Antibody substitutions against uteroglobin

The target is human uteroglobin: EICPSFQRVIETLLMDTPSSYEAAMELFSPDQDMREAGAQLKKLVDTLPQKPRESIIKLMEKIAQSSLCN

The starting antibody Fv, with VH and VL each numbered sequentially, is: VH: QVQLQQSGPRLVRPSQTLSLTCAISGDSISSGYVRLSWIRQSPSRGLEWLGRTNQRSSLFDDYAVSVKSRITVNPDTSRNQFTLQLNSVTPEDTALYYCARVVIILNPNGTEEYYWGQGTLVTVSS VL: QSALTQPASVSGSPGQSITISCTGTSSEVRISQAISWYQQHPDKAPKVLLYEVSKRPSGVSSRFSGSKSGNTASLTISGLQAEDQADYHCSSRLWLTKYVFGGGTKLTVL

A model of the two together, with the target as the first chain:
Amino acid sequence: EICPSFQRVIETLLMDTPSSYEAAMELFSPDQDMREAGAQLKKLVDTLPQKPRESIIKLMEKIAQSSLCN
Amino acid sequence: QVQLQQSGPRLVRPSQTLSLTCAISGDSISSGYVRLSWIRQSPSRGLEWLGRTNQRSSLFDDYAVSVKSRITVNPDTSRNQFTLQLNSVTPEDTALYYCARVVIILNPNGTEEYYWGQGTLVTVSS
Amino acid sequence: QSALTQPASVSGSPGQSITISCTGTSSEVRISQAISWYQQHPDKAPKVLLYEVSKRPSGVSSRFSGSKSGNTASLTISGLQAEDQADYHCSSRLWLTKYVFGGGTKLTVL
Repeated sequence: EICPSFQRVIETLLMDTPSSYEAAMELFSPDQDMREAGAQLKKLVDTLPQKPRESIIKLMEKIAQSSLCN
Repeated sequence: QVQLQQSGPRLVRPSQTLSLTCAISGDSISSGYVRLSWIRQSPSRGLEWLGRTNQRSSLFDDYAVSVKSRITVNPDTSRNQFTLQLNSVTPEDTALYYCARVVIILNPNGTEEYYWGQGTLVTVSS
Repeated sequence: QSALTQPASVSGSPGQSITISCTGTSSEVRISQAISWYQQHPDKAPKVLLYEVSKRPSGVSSRFSGSKSGNTASLTISGLQAEDQADYHCSSRLWLTKYVFGGGTKLTVL
């Protein structure tokens, strides 16, 4: 099973604000390098056009529902 | 002008299901990225977040631990509304219920736009 | 299920500045950027004054400002006006399943 806390990190990365993403990431006690890398990743993800973004969201749903993760 | 209009019963008996509706006008529920939430307020508990949906996938729905076993928040895109269902209510669920919509603008500043319903006072009593 | 701690009441005179505090744990305040402040007049829905510690939504006066230091977030209202008399709530969004609100502060304008 994919844990709900990790699912929140994925949701906020794709569909929410940088501060929501930071808050979700803080559940896992990241060090400073992890925070900086995460912030850079968030900036890049926020530049994605709608179609690729929607495709990634659908992929995350497929992964979460897959027998490989359940 | 975007507005959130709440509707639903003001009196519900213990053990029944509380159902409230939040209708959105002036914008589509499917537009962009949003947090669609229910919050309640009572003298004894103050403000209490109950749960939310992001309308795009129930995978990411999130509910407060205190109500998680009894609550569902559902978007209804065909009616441009979202609902709260809270099962098996008790008098402790008596509260003023608000719906809220936060529109998330994916920009470096993380801009958010806030809209609240007018509130619905629900009494749970025999 | 911790609650953020706010003073029960504060008061000030027209034209003055006042500050309302919101104190929690390190994870609730010091580390979190998802801290919001709400103004609530009697019988009205809460109105967001600040989000992300210090950001103001469209239509909110610059008299409202926010900051945090350590485990305490602060709302400052400058140029106090009679209509600022209301309840003020803080919140922190920590976890997927938990938003934490303060108990509220009643502001009286004397």

Every structure and binding effect here is computed rather than measured.

Q: Does VL R93→L raise predicted binding?

A: It doesn't; it lowers it. In the starting design, our first incumbent, this CDR-L3 arginine hydrogen-bonds to target S20. Leucine's side chain cannot do that, but the candidate has no reliable modelled placement, so the cause stays uncertain.

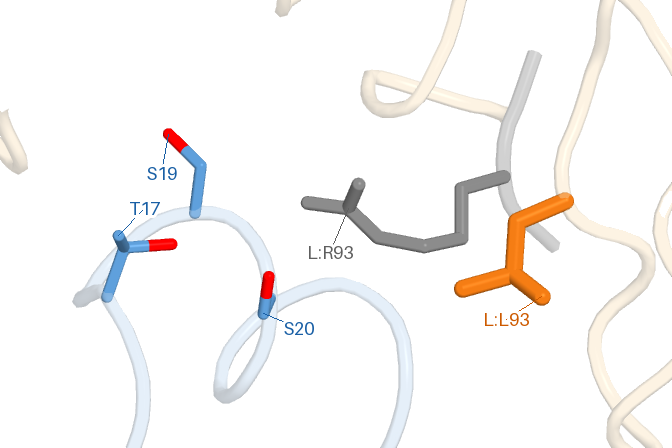
VL R93→L, with the old side chain gray, the new one orange, and target T17, S19 and S20 blue. Here and below, any dashes link polar atoms that lie close in one sampled model; some don't hold up in repeat predictions, and the text doesn't count them.

Q: Is predicted binding lost with VL L94→W?

A: No, it's about the same. Neither residue makes lasting contact with the target from this CDR-L3 position. Contacts appear elsewhere, including VL W95 against target E26, without a net benefit, and the incumbent stays.

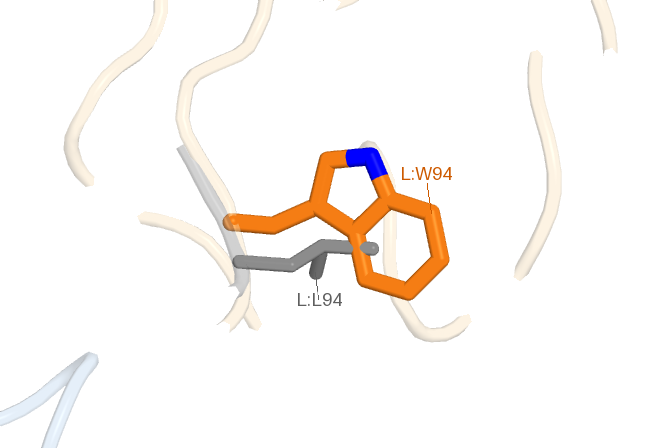
VL L94→W, with no target residue near enough to draw.

Q: True or false: VH Y33→I is expected to cost some binding.

A: True, predicted binding falls. The CDR-H1 tyrosine rests against target M15 and R53. Isoleucine is smaller and may fill that space less well in this setting, though its contacts cannot be reliably assigned.

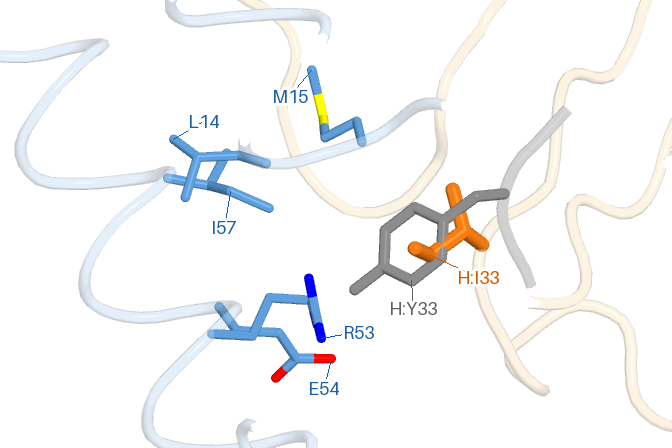
VH Y33→I beside target L14, M15, R53, E54 and I57.

Q: Does VH N107→L raise computed binding?

A: No, it lowers it sharply. The CDR-H3 asparagine only grazes target P18, and the candidate's placement is uncertain. The contacts do not explain so large a loss.

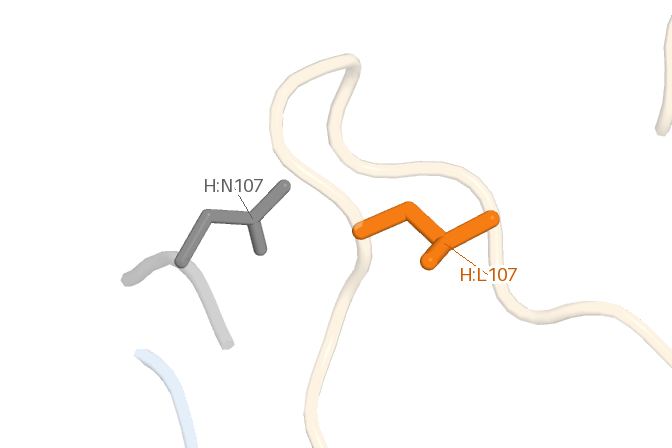
VH N107→L, with the old binder overlaid on the new pose and no target residue within drawing range.

Q: Is predicted binding lost with VL R93→L + VL W95→F?

A: Yes, it declines. In the incumbent, the arginine bonds to target S20 and the tryptophan lies against target L27; where their replacements sit is unresolved. Since VL R93→L is unfavorable alone, we cannot pin the loss on phenylalanine.

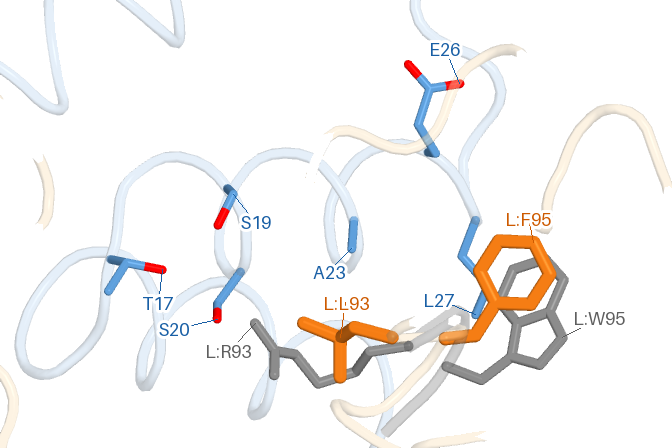
VL R93→L + VL W95→F near target S20, A23, E26 and L27.

Q: True or false: VH R52→Q + VH I104→K weakens modelled binding.

A: True, and greatly. VH R52 in CDR-H2 forms a salt bridge with target E11, despite lying near the like-charged target R8, and VH I104 in CDR-H3 presses against target D16. Glutamine removes a charge, while lysine puts one in place of a branched hydrocarbon. Either could matter, and no dependable structure emerges to help us choose.

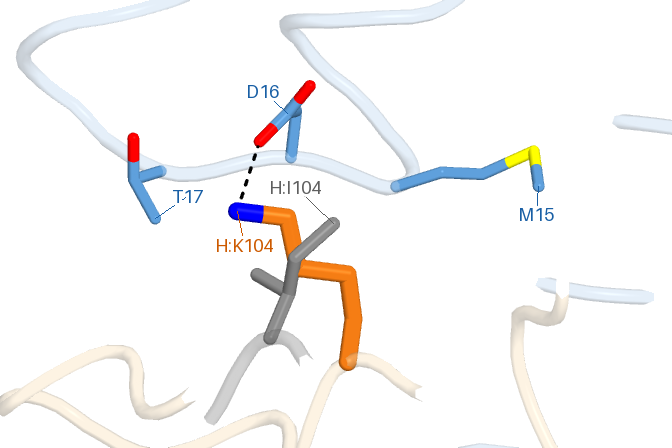
VH I104→K near target M15, D16 and T17.

Q: Does VH R56→Q + VH E112→Y raise predicted binding?

A: It doesn't; binding is flat. In CDR-H2, glutamine gives up a salt bridge to target E54 and touches target M15 instead. In CDR-H3, tyrosine removes a negative charge beside target D16, hydrogen-bonds to target D16 and S20, and keeps contact with target T17. Elsewhere, VH D62 loses its salt bridge to target R8. Gains and losses may cancel, and the incumbent stays.

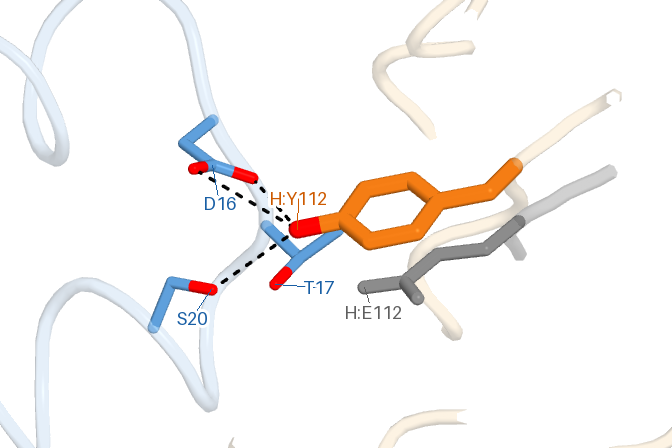
VH E112→Y beside target D16, T17 and S20.

Q: Is computed binding lost with VH R35→H?

A: Yes, it drops steeply. This CDR-H1 arginine forms a salt bridge with target D16. Histidine is shorter and mostly neutral, so it probably cannot sustain that pairing, although the candidate's geometry is unsettled.

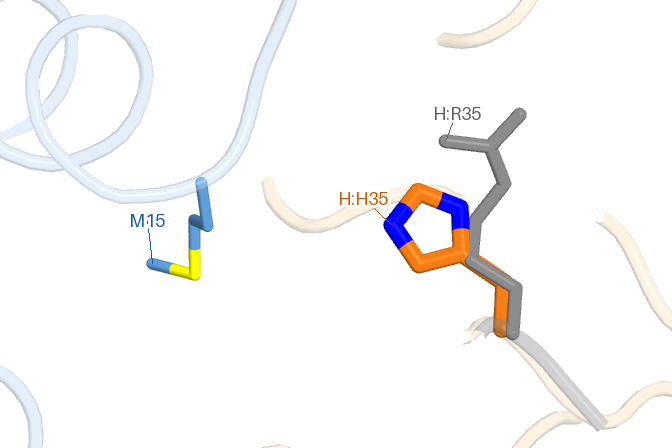
VH R35→H near target M15, with the old binder overlaid on the new pose.

Q: True or false: VL I31→K costs some predicted binding.

A: True, binding is lost. The CDR-L1 isoleucine just brushes target E26. Lysine might seem a natural partner for that acid, but no trustworthy arrangement supports the pairing, and the contacts leave the loss unexplained.

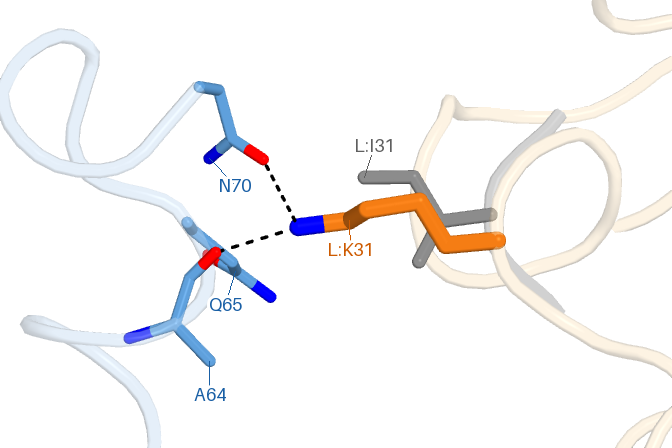
VL I31→K near target A64, Q65 and N70, with the old binder overlaid on the new pose.

Q: Does VH S57→N raise modelled binding?

A: It doesn't; it lowers it. The CDR-H2 serine sits against target E61 and hydrogen-bonds to it. Asparagine is also polar, but its extra bulk may spoil that fit; its own contacts are uncertain.

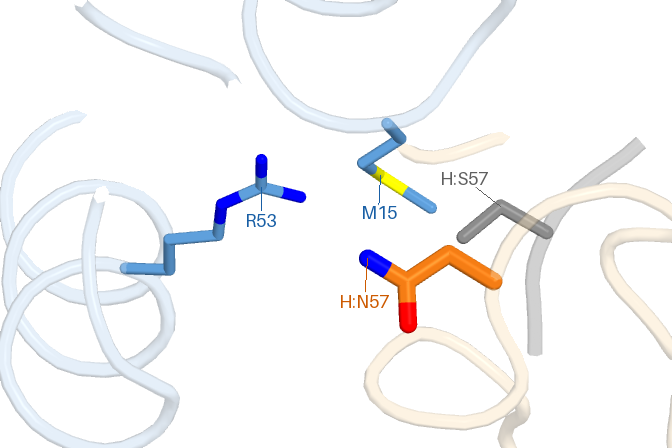
VH S57→N near target M15 and R53, with the old binder overlaid on the new pose.

Q: Is predicted binding lost with VH L59→G?

A: Yes, it declines. The CDR-H2 leucine covers target M60, E61 and A64. Glycine removes that packing surface and may loosen the loop, a plausible explanation even though the candidate cannot be placed securely.

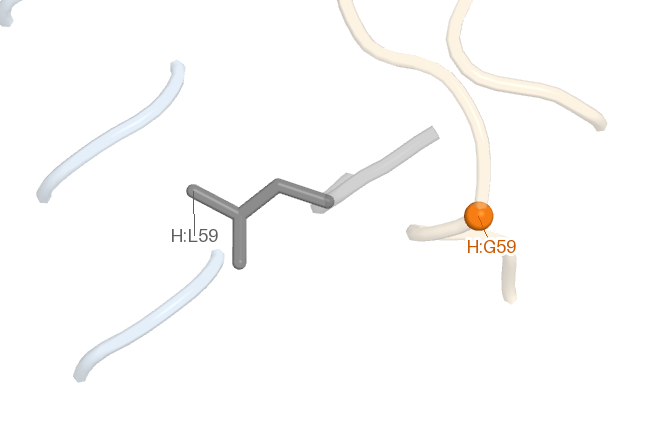
VH L59→G, with the old binder overlaid on the new pose and no target residue close enough to show.

Q: True or false: VH I104→E is expected to weaken binding.

A: True, computed binding falls. Isoleucine lies against target D16, so glutamate would bring two negative charges together. Repulsion is only an inference, because the new complex is poorly defined.

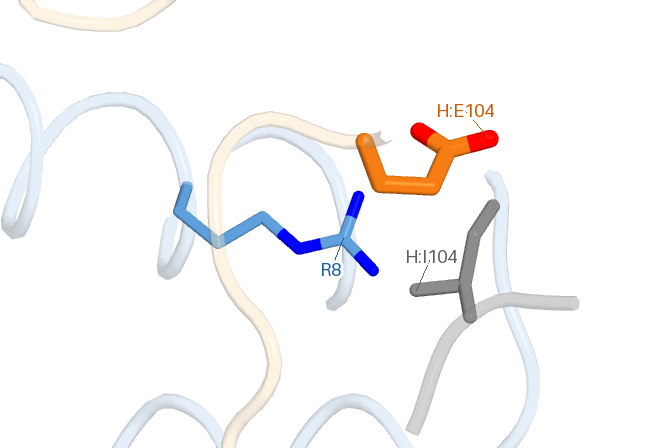
VH I104→E near target R8, with the old binder overlaid on the new pose.

Q: Does VH Y33→I + VH E112→Y raise predicted binding?

A: It does, by a large margin, and this candidate becomes the incumbent. Isoleucine keeps the contacts with target M15 and R53. VH Y112 replaces an acid near target D16 with hydrogen bonds to target D16 and S20, and lies against target D16 and T17. VH R35 gains a salt bridge to target E11, while VL R93 loses its bond to target S20.

VH Y33→I is unfavorable alone, which points to the new tyrosine or to cooperation between the two. VH E112→Y has not been tested alone, however, and with VH R56→Q it brings no gain.

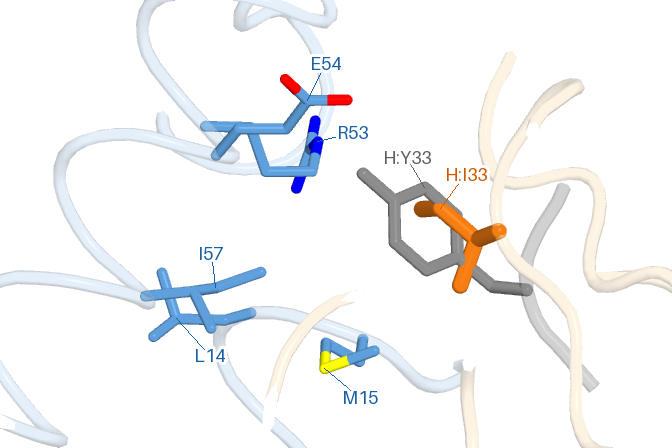
VH Y33→I among target L14, M15, R53, E54 and I57.

Q: Is modelled binding lost when VH G110→Y is added?

A: Yes, it declines. The CDR-H3 glycine skims target T17 and P18, whereas tyrosine leans on target P18 and D46 and hydrogen-bonds to the latter. Meanwhile VH I33 loses contact with target R53. The added bulk may shift the fit enough to outweigh its new contacts.

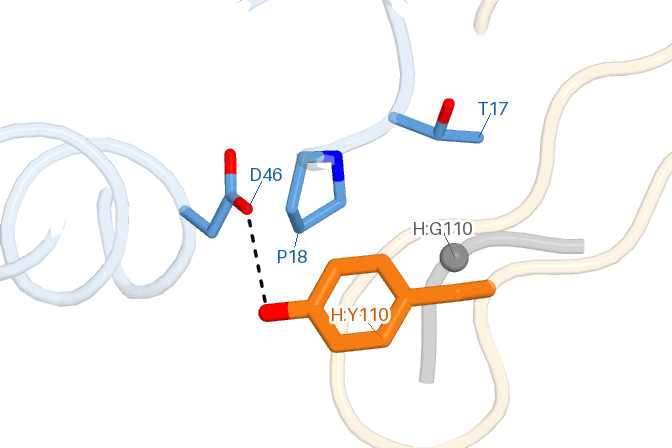
VH G110→Y beside target T17, P18 and D46.

Q: True or false: VH S58→N costs some predicted binding.

A: Probably true. The CDR-H2 serine scarcely reaches target E61, and asparagine only brushes target E61 and Q65. Hydrogen bonds appear elsewhere while some packing disappears, including VH L106 against target D16. The contacts offer no clear cause, and the incumbent stays.

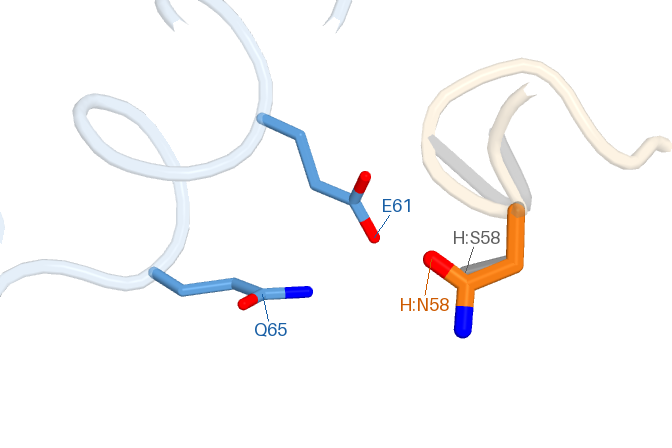
VH S58→N near target E61 and Q65.

Q: Does VH N109→G raise computed binding?

A: It does, slightly, and the substitution joins the incumbent. The CDR-H3 asparagine has no persistent target contact, and glycine only grazes target P18. Contacts do not account for the gain; perhaps glycine lets the loop turn more easily.

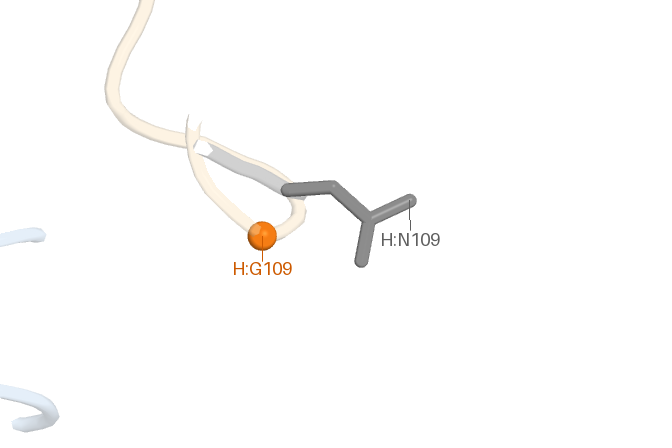
VH N109→G, with no target residue near enough to draw.

Q: Is predicted binding lost with VL W95→G?

A: No, it's roughly preserved, and the incumbent stays. Tryptophan rests on target S5 and L27, and glycine gives up those contacts. New hydrogen bonds elsewhere may compensate, from VH S58 to target E61 and from the VH L59 backbone to target Q7.

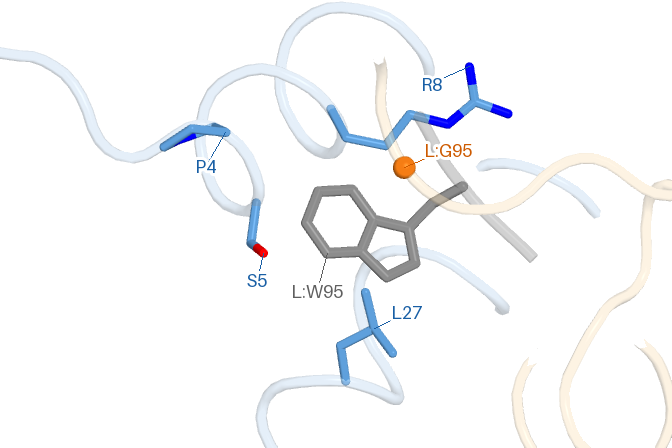
VL W95→G near target P4, S5, R8 and L27.

Q: True or false: VH R56→Y costs some modelled binding.

A: False; it gains a little, and this candidate becomes the incumbent. Arginine touches target E54 and forms a salt bridge with it. Tyrosine gives up the charge but spreads across target M15, E54 and I57. Covering that partly nonpolar helical surface seems to repay the lost bridge.

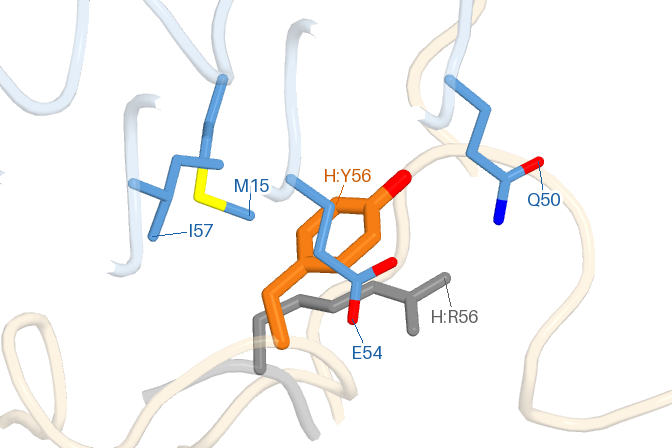
VH R56→Y beside target M15, Q50, E54 and I57.

Q: Does VH Y56→Q + VH L106→K raise predicted binding?

A: No, it lowers it greatly. Glutamine keeps contact with target M15 but loses target E54 and I57. In CDR-H3, leucine lies against target D16 and D46; lysine loses the former, hydrogen-bonds to the latter's backbone, and brings positive charge near target R53. Lost packing and repulsion may both contribute, but we cannot separate the substitutions.

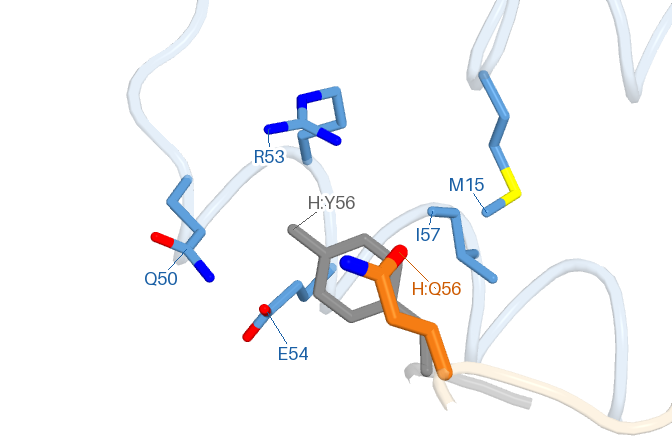
VH Y56→Q beside target M15, Q50, R53, E54 and I57.

The best design overall carries VH Y33→I + VH R56→Y + VH N109→G + VH E112→Y. It is predicted to bind far better than the start, with moderate confidence in its modelled interface.

Its sequence is: VH: QVQLQQSGPRLVRPSQTLSLTCAISGDSISSGIVRLSWIRQSPSRGLEWLGRTNQYSSLFDDYAVSVKSRITVNPDTSRNQFTLQLNSVTPEDTALYYCARVVIILNPGGTYEYYWGQGTLVTVSS VL: QSALTQPASVSGSPGQSITISCTGTSSEVRISQAISWYQQHPDKAPKVLLYEVSKRPSGVSSRFSGSKSGNTASLTISGLQAEDQADYHCSSRLWLTKYVFGGGTKLTVL

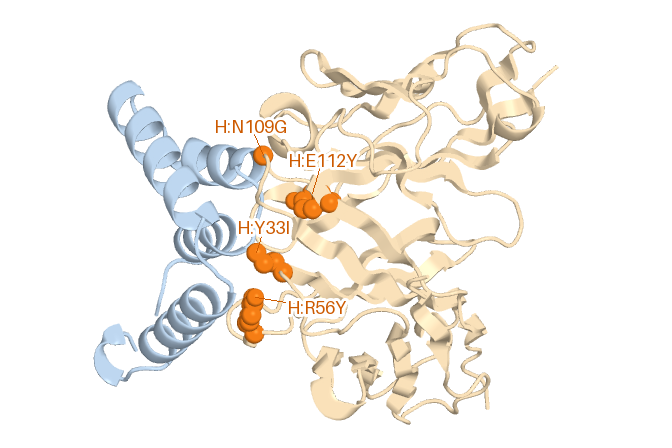
The whole final complex, with the target pale blue, the binder pale orange, and side chains that differ from the start as orange spheres.

What, then, does uteroglobin want from a binder? Around the target's D16 and T17 loop, the predictions favor arginine at VH 35 for a salt bridge, nonpolar side chains at VH 104 and 106, and a hydrogen-bonding tyrosine at VH 112. Isoleucine at VH 33, against target M15 and R53, is favored only alongside that tyrosine.

Along the target's helices, they favor an aromatic ring at VH 56, a small hydroxyl at VH 57 and leucine at VH 59. VH R52 pairs with target E11 and VH F60 covers the neighboring surface, though neither is tested alone. Arginine is preferred to leucine at VL 93, while VL 94 and 95 appear more tolerant.

The predictions argue against an acid facing target D16, and against lysine at VL 31 or in the pairs tried at VH 104 and 106. They also favor keeping VH N107, G109 and G110 at the tip of CDR-H3, where a substitution can cost predicted binding even though the original residue hardly touches the target.